The abasic site processing protein from Clostridia belongs to a family that recognises damaged DNA and attaches to it covalently. The site on it that concerns us sets a mixed chemical problem. Oily and aromatic residues (M1, F34, P35, I67, W99) lie among basic ones (K37, K64, K77, K106, K108, R202), with the acids D32 and E98 close by. A binder must bury greasy side chains against the first group, offer negative charge to the second, and avoid crowding the acids. Every structure and every binding result described here is computed; nothing has been measured at the bench.

The target chain reads: MCGSFLLMALYSDLFKYYSIDGDATGAHEPGDFFPNKRAPIIIDAGKRTLQYAKWGFLHSHKGKLIINARAESVMSKPMFKDSFLYRRCVIPANFFYEWKQEEGRKVKHKIGLRNEQLISLGGIYKMTLDENSRKQATFVIITTEANEQLKTIHHRMPLIIRNDQLELWLNNRTPQRQIMNILANDAYEDSFFSEEITDSKRDSKDDKDDKLGQMSLF

The binder is a 69-residue minibinder, and it begins as: MIVYDRSSEEIKEEYPNAEIIYLKNDDDDDDEDLKDLALMIADAAENNGYDVKGVYKDGKDFLVVSEKQ

Here is the predicted structure of the unmutated complex.
């Protein structure tokens, strides 16, 4: 399950990388993103735009958040179906995190692509109203079974969209069959690195990008 | 971090100003996976200026309780 990611790229970097066509009325600070926080997402509702959306769909009862959608059931769950058909997005990240079970404890791993500075996490979004009746976007990250490389860390992984799949994924008119093929999540087999994080912020109080451990190759 | 059983009602009484991220268990989700997700979120919040009060289990669901400084 994907529960946090690191984004160091700034608004201007994302604008260039994704060829954003539209208004730039938001900002974010580089760092970790986690549920209920606003993060930049890329959508195409006629033109490719960057929006700031809150991580988590509200369940109909008691303000409960759902933060991931399993690819295996995304079309069968009413909460996700319309967003999957018509409101797909990408969530930019430099790295995402997973915890690996080791020797009776959980060990945090930072996961990235060897040859890309950004990962396009596959997601879905919807527009809703906040407590003040203002429009807000919300998103969830789609998850799949981990590929052969990443299953040594965790049995699930986020959906990752290749750069050459961005148009198909984002376009709200893409036929369902083509979108379902992207859910196979086979774009980056053998292209990941992972790094065990052994020098936590709680211990050192240092900047998190300066004191992260050495990257390891799979 | 140890995860304790507590209801959201009890938590709101103890921490009336806290932000609560209330994670819903999907019927397909493993309890251990959802627990790990909640702990991962708590770690991210601590690293981003939040005072995490705890991670709790309420039935099948998990709560991350924090206050922004």
């Amino acid at each position: 399950m994907c529960g946090s990611f690191l984004l160091m790229a700034l608004y201007s970097d994302l604008f260039k990388y994704y060829s954003i066509d539209g208004d730039a009325t938001g900002a974010h600070e580089p760092g970790d993103f986690f549920p209920n926080k606003r993060a930049p997402i890329i959508i195409d509702a006629g033109k490719r735009t960057l929006q700031y959306a809150k991580w988590g769909f509200l369940h109909s009862h008691k303000g409960k958040l759902i933060i991931n959608a399993r690819a295996e059931s995304v079309m069968s769950k009413p909460m996700f179906k319309d967003s999957f058909l018509y409101r797909r997005c990408v969530i930019p990240a430099n790295f995402f995190y997973e915890w690996k079970q080791e020797e009776g404890r959980k060990v945090k791993h930072k996961i990235g692509l060897r040859n890309e500075q950004l990962i396009s996490l596959g997601g879905i979004y919807k527009m809703t109203l906040d407590e003040n009746s203002r429009k807000q976007a919300t998103f969830v990250i789609i998850t799949t079974e981990a590929n052969e490389q990443l299953k040594t860390i965790h049995h699930r992984m986020p959906l990752i969209i290749r750069n050459d799949q961005l148009e198909l994924w984002l376009n709200n008119r893409t036929p369902q069959r083509q979108i379902m093929n992207i859910l196979a999540n086979d774009a980056y087999e053998d292209s990941f690195f992972s790094e065990e994080i052994t020098d936590s912020k709680r211990d050192s109080k240092d900047d998190k990008d300066d004191k992260l451990g050495q990257m390891s190759l799979f | 971090m140890i995860v304790y059983d507590r209801s959201s009602e009890e938590i709101k009484e103890e921490y009336p100003n806290a932000e609560i991220i209330y994670l819903k268990n999907d019927d397909d989700d493993d309890d251990e996976d959802l627990k790990d997700l909640a702990l991962m979120i708590a770690d991210a919040a601590e690293n981003n200026g939040y005072d995490v009060k705890g991670v709790y289990k309420d039935g099948k669901d998990f709560l991350v309780v924090s206050e922004k400084q």

Its second helix supplies much of the contact, helped by the first strand and the acidic loop between them. Mutations are always in the binder, and the residues they touch are the target's. Each mutant is built on the incumbent, the best design so far.

The first mutant is D36S + M40E, on the second helix. In the starting design D36 forms a salt bridge with K106, while M40 lies against G3, E98 and W99. The mutant ranks worse, so the start remains the incumbent. S36 keeps only a hydrogen bond and packing with K106; E40 hydrogen-bonds to S4 and still touches W99, in a shifted pose. Probably a charged side chain suits this largely oily pocket, with an acid nearby, less well than methionine.

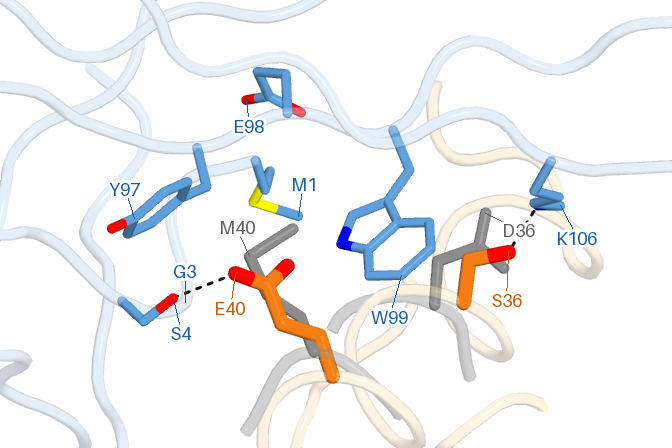
Close-up of M40E and D36S, with the old side chains gray, the new ones orange and the target's residues, including G3, E98, W99 and K106, blue. Dashes in these pictures mark polar contacts in a single prediction; some don't hold up in repeat predictions, and the text doesn't count them.

Next comes M40I + D61F. M40 has the contacts just described, and D61, on the third strand, pairs with K64. The modelled interaction gets far weaker, and the incumbent stays. The prediction settles on no reliable pose, so there are no new contacts to interpret, and the two mutations can't be told apart.

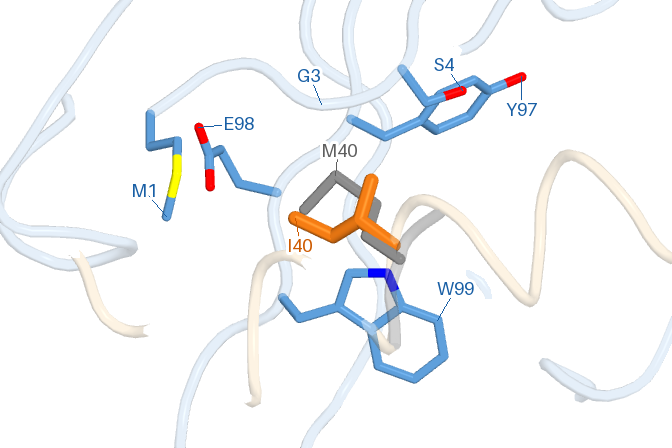
Close-up of M40I near the target's G3, E98 and W99.

N48D changes a residue near the end of the second helix, where N48 packs against F34. Alone, it is predicted to impair binding, and it is not kept. D48 still touches F34 and even gains a salt bridge with K37, so its own contacts don't explain the result. The only visible cost is elsewhere: the binder's K24 loses its backbone pairing with L65 and its packing on I66.

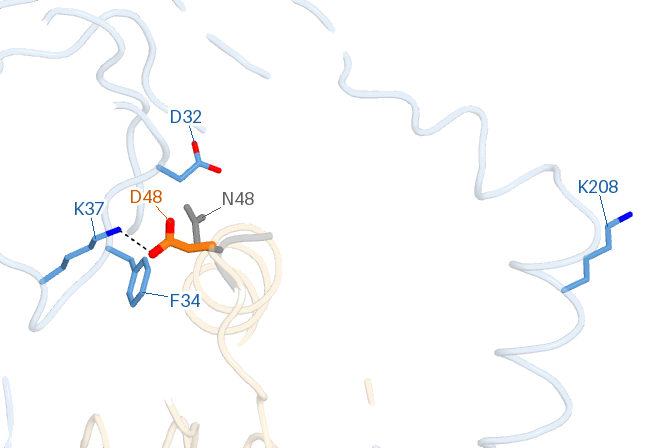
Close-up of N48D near the target's D32, F34 and K37.

L39M + I41R alters two oily helix positions. L39 rests on W99, and I41 on P35. This mutant ranks far worse, leaving the incumbent in place. Again no dependable pose emerges. A plausible culprit is the arginine, which brings charge to a spot where isoleucine met proline, but the pair leaves that unproven.

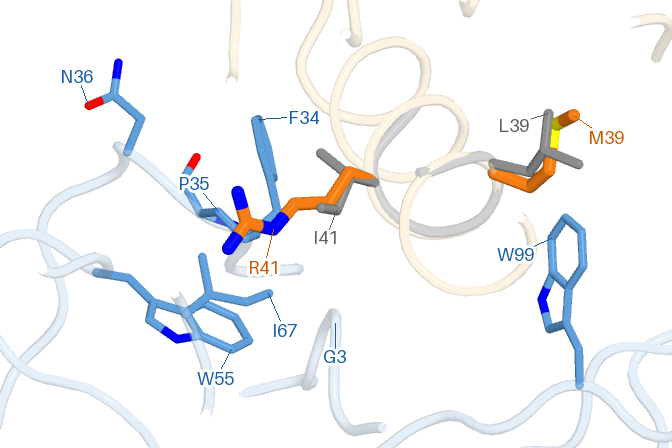
Close-up of I41R and L39M, laid onto the earlier design's pose, near the target's F34, P35 and W99.

D36E + I41V is gentler: one acid replaces another at the K106 salt bridge, and a slightly smaller oily residue takes over against P35. The mutant outperforms the incumbent in silico and replaces it. E36 keeps K106 and adds a hydrogen bond to H154, though it also sits close to the like-charged E98. V41 stays on P35. The longer acid may simply reach further, but the credit belongs to the pair.

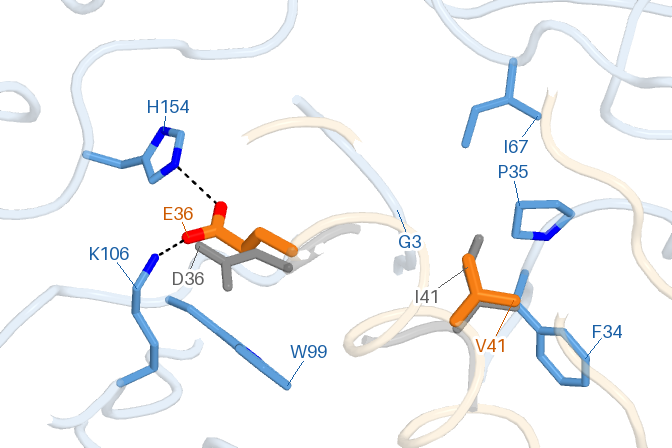
Close-up of I41V and D36E near the target's P35, K106 and H154.

On this new incumbent, D29E + L39I is tried. D29, in the loop, packs on M1 and pairs with R70; L39 covers W99. Binding is predicted to be worse, and the mutant is dropped. E29 keeps M1 but loses R70, while I39 still meets W99. The lost salt bridge may contribute, though the whole pose shifts as well.

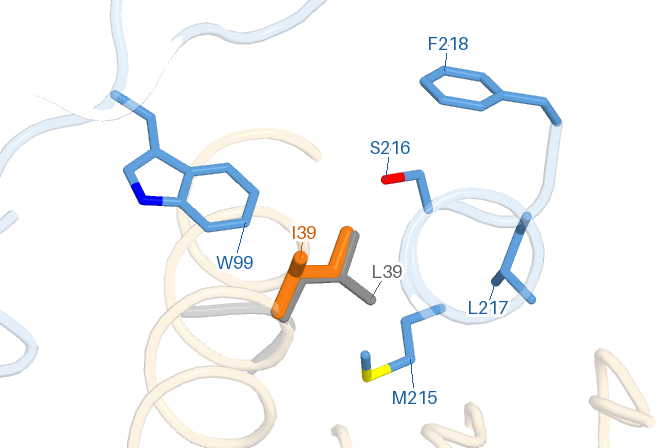
Close-up of L39I near the target's W99, L217 and F218.

D28Y + N48K removes an acid and adds a base. D28 hydrogen-bonds to S73 and pairs with K77; N48 hydrogen-bonds to D32 and packs on D32 and F34. The mutant underperforms in silico, and the incumbent holds. Y28 finds no lasting partner, while K48 keeps F34 and hydrogen-bonds to the backbone of P30. The binder's D27 picks up K77 instead. Tyrosine cannot supply the charge that D28 offered the lysine, which is one likely cost.

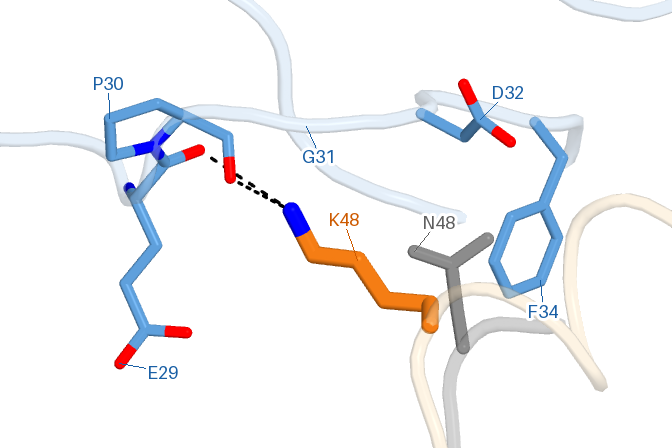
Close-up of N48K near the target's P30, D32 and F34.

D27E + E36D lengthens one acid and shortens another. D27 makes only marginal contact with K77, whereas E36 pairs with K106, hydrogen-bonds to H154 and lies near E98. The result ranks worse and is set aside. E27 holds nothing steadily, and D36 retains K106 but not H154. The shorter side chain probably can't reach as far, which agrees with the earlier gain from D36E without proving it.

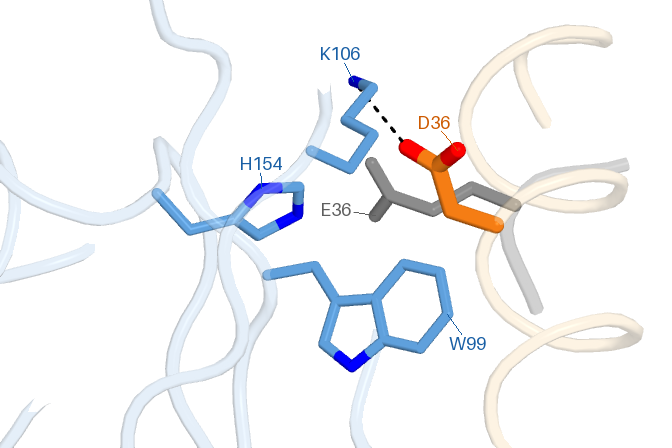
Close-up of E36D near the target's W99, K106 and H154.

L37A is a single mutation that trims a helix leucine packed on M1 and I67. Despite the lost bulk, it is predicted to improve binding, and it becomes the incumbent. A37 keeps M1 and gives up I67. As the pose shifts, the binder's E32 pairs with K106, L34 reaches M1, and the backbone of E36 hydrogen-bonds to W99; D61 lets go of K64. The smaller side chain may let the helix settle into a better position.

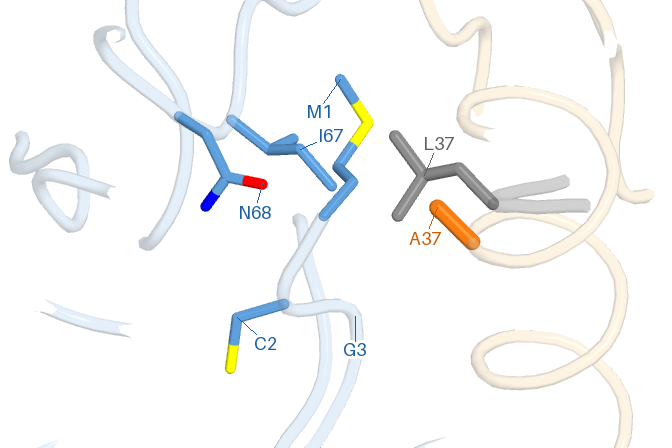
Close-up of L37A near the target's M1, G3 and I67.

I21W + K24Y puts two large aromatics on and beside the first strand. I21 packs on F34, P35 and N36; K24 packs on H59, K64 and I66, and its backbone pairs with L65. The modelled interaction becomes far weaker, so neither mutation is carried forward. Y24 keeps all of those contacts, but W21 keeps only F34. Tryptophan may be too bulky for the isoleucine's place, though the shared test leaves room for doubt.

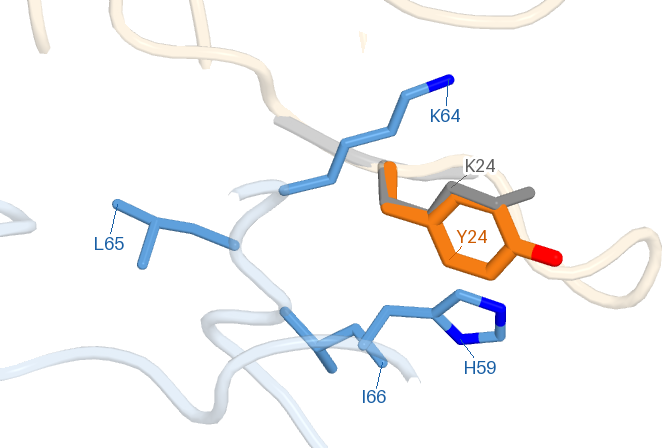
Close-up of K24Y near the target's H59, K64, L65 and I66.

L23K + Y56R adds two positive charges. L23 packs on P35 from the first strand, while Y56 has no steady contact with the target. Binding is predicted to be much worse, and the incumbent is unchanged. With no trustworthy pose, the contacts stay unknown; a charge placed where leucine was buried against proline is a reasonable suspect.

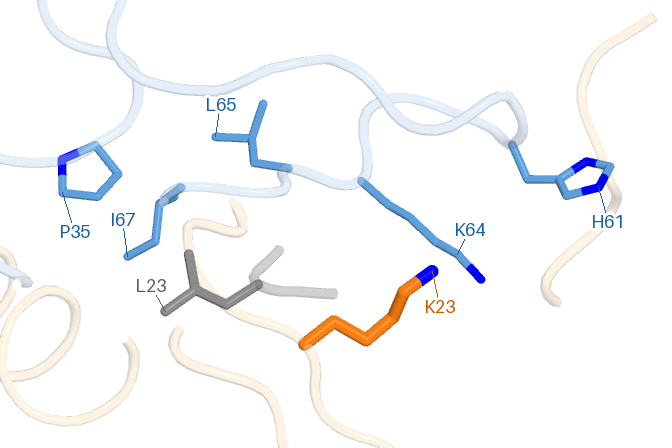
Close-up of L23K, laid onto the earlier design's pose, near the target's P35, K64 and L65.

D26L + M40L exchanges a loop acid and a helix methionine for leucines. D26 holds K77 through a salt bridge and a backbone hydrogen bond; M40 now packs on G3, S4, Y97, E98, W99 and K108. The mutant ranks better and becomes the incumbent. L26 nestles among I66, K77, M79 and F80, and L40 keeps G3, Y97, W99 and K108. Oily contact at 26 seems to repay the lost charge pairing, though M40L may share the credit.

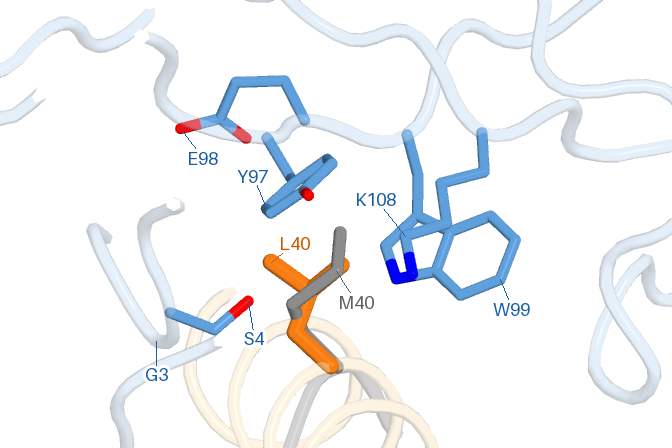
Close-up of M40L near the target's G3, Y97, W99 and K108.

Y22V + E46K follows. Y22 packs on K64 and pairs through its backbone with L65; E46 forms a salt bridge with R202. In silico the mutant is level with the incumbent, which stays. V22 preserves both contacts, as the backbone pairing doesn't need the tyrosine side chain. K46 loses R202, as does the binder's D43, yet the prediction hardly registers it.

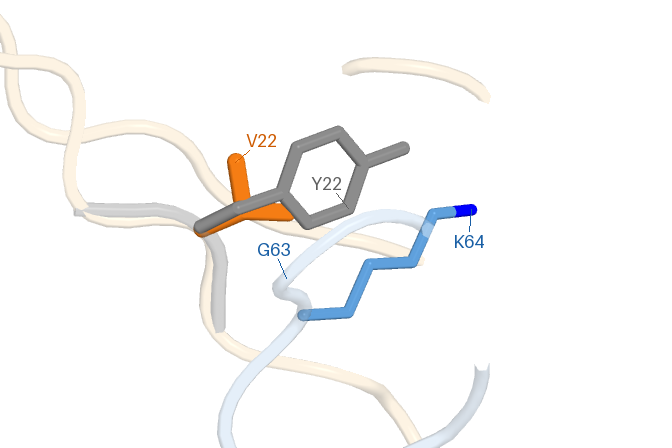
Close-up of Y22V near the target's G63 and K64.

K24L tests the loop lysine alone, with its packing on H59, K64 and I66 and its backbone link to L65. Predicted binding is about the same, and the incumbent remains. L24 reproduces all those contacts, while slight losses appear at the binder's I21 and L26. The lysine's charge seems to matter little here.

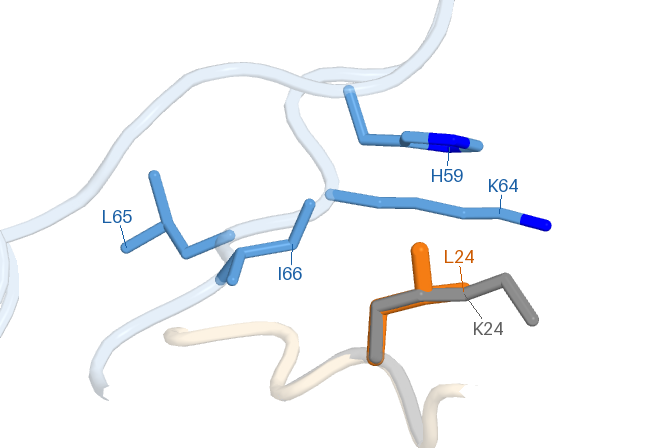
Close-up of K24L near the target's H59, K64, L65 and I66.

E9N + E32Q neutralises two acids. E9 only grazes K62, but E32 has a salt bridge with K106. The mutant neither gains nor loses appreciably in rank, and it isn't adopted. N9 touches nothing steadily, and Q32 meets K106 and F218 only weakly. Since E36 also pairs with K106, the loss may be partly covered.

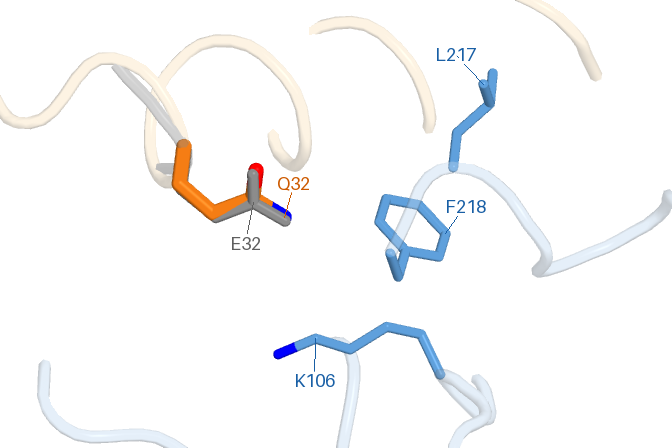
Close-up of E32Q near the target's K106, L217 and F218.

L23A returns to the first-strand leucine on P35, this time alone. It ranks far worse, and the incumbent stands. A23 no longer packs on P35 and makes only faint contact with L65, while the binder's E19 loses its hydrogen bond to N36. Alanine is probably too small to fill the leucine's place.

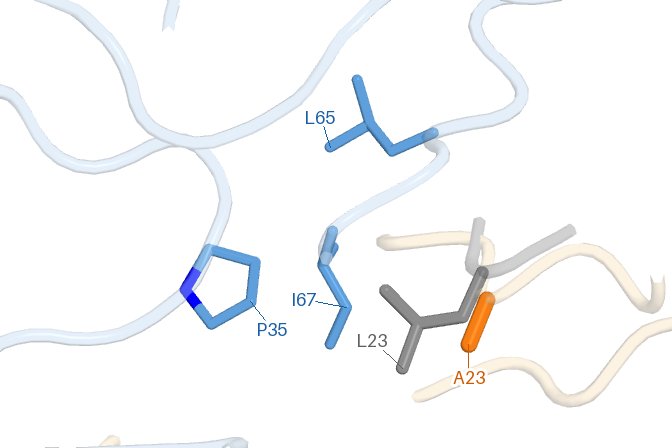
Close-up of L23A near the target's P35, L65 and I67.

Y4R + L34V pairs a residue without steady contact, Y4, with L34, which packs on M1. The predicted change is negligible, so the incumbent is kept. R4 still finds no partner, and V34 stays on M1, presumably because valine is oily enough to do the same job.

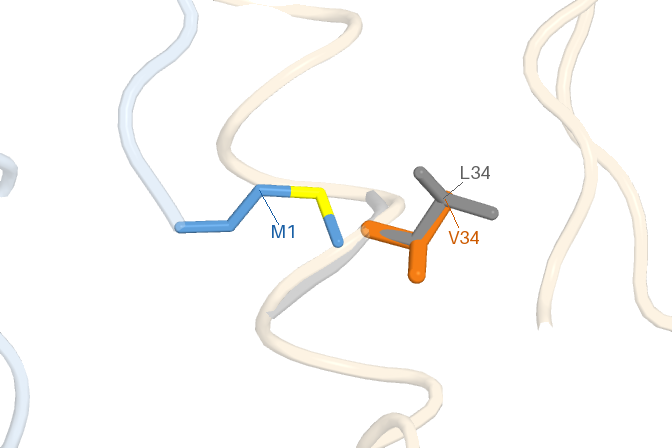
Close-up of L34V near the target's M1.

The best design overall is therefore the one carrying D26L, D36E, L37A, M40L and I41V, predicted to bind far better than the start: MIVYDRSSEEIKEEYPNAEIIYLKNLDDDDDEDLKEAALLVADAAENNGYDVKGVYKDGKDFLVVSEKQ

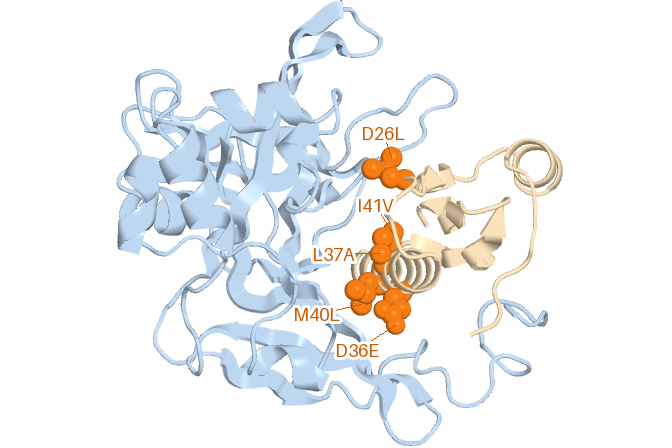
The whole final complex, with the target pale blue, the binder pale orange, and the side chains that differ from the start shown as orange spheres.

What the predictions favor is a greasy core ringed by well-placed acids. The clearest requirement is leucine at 23, facing P35: alanine alone fails badly there, and lysine fails in company. Around F34 and P35, I21 and V41 should stay oily and moderate in size; tryptophan at 21 and arginine at 41 both appear in much weaker pairs. Position 40, beside W99, accepts methionine or leucine, while glutamate and isoleucine occur only in losing pairs. Position 37 wants to be small, as alanine alone beats leucine near M1. Leucine at 26 seems to suit the pocket of I66, M79 and F80, though it was tested only alongside M40L.

For charge, glutamate at 36 looks best for K106 and H154, with serine and aspartate both found in weaker pairs. Aspartate at 28 serves K77 and S73, and D43 reaches K108 and R202, although 43 was never varied. Asparagine at 48 is worth keeping: aspartate alone does worse despite its new salt bridge. Positions 22, 24, 32, 34 and 46 tolerate at least one substitution, so they offer freedom. Avoid charge in the oily core, oversized aromatics on the first strand, and the assumption that one more salt bridge always helps.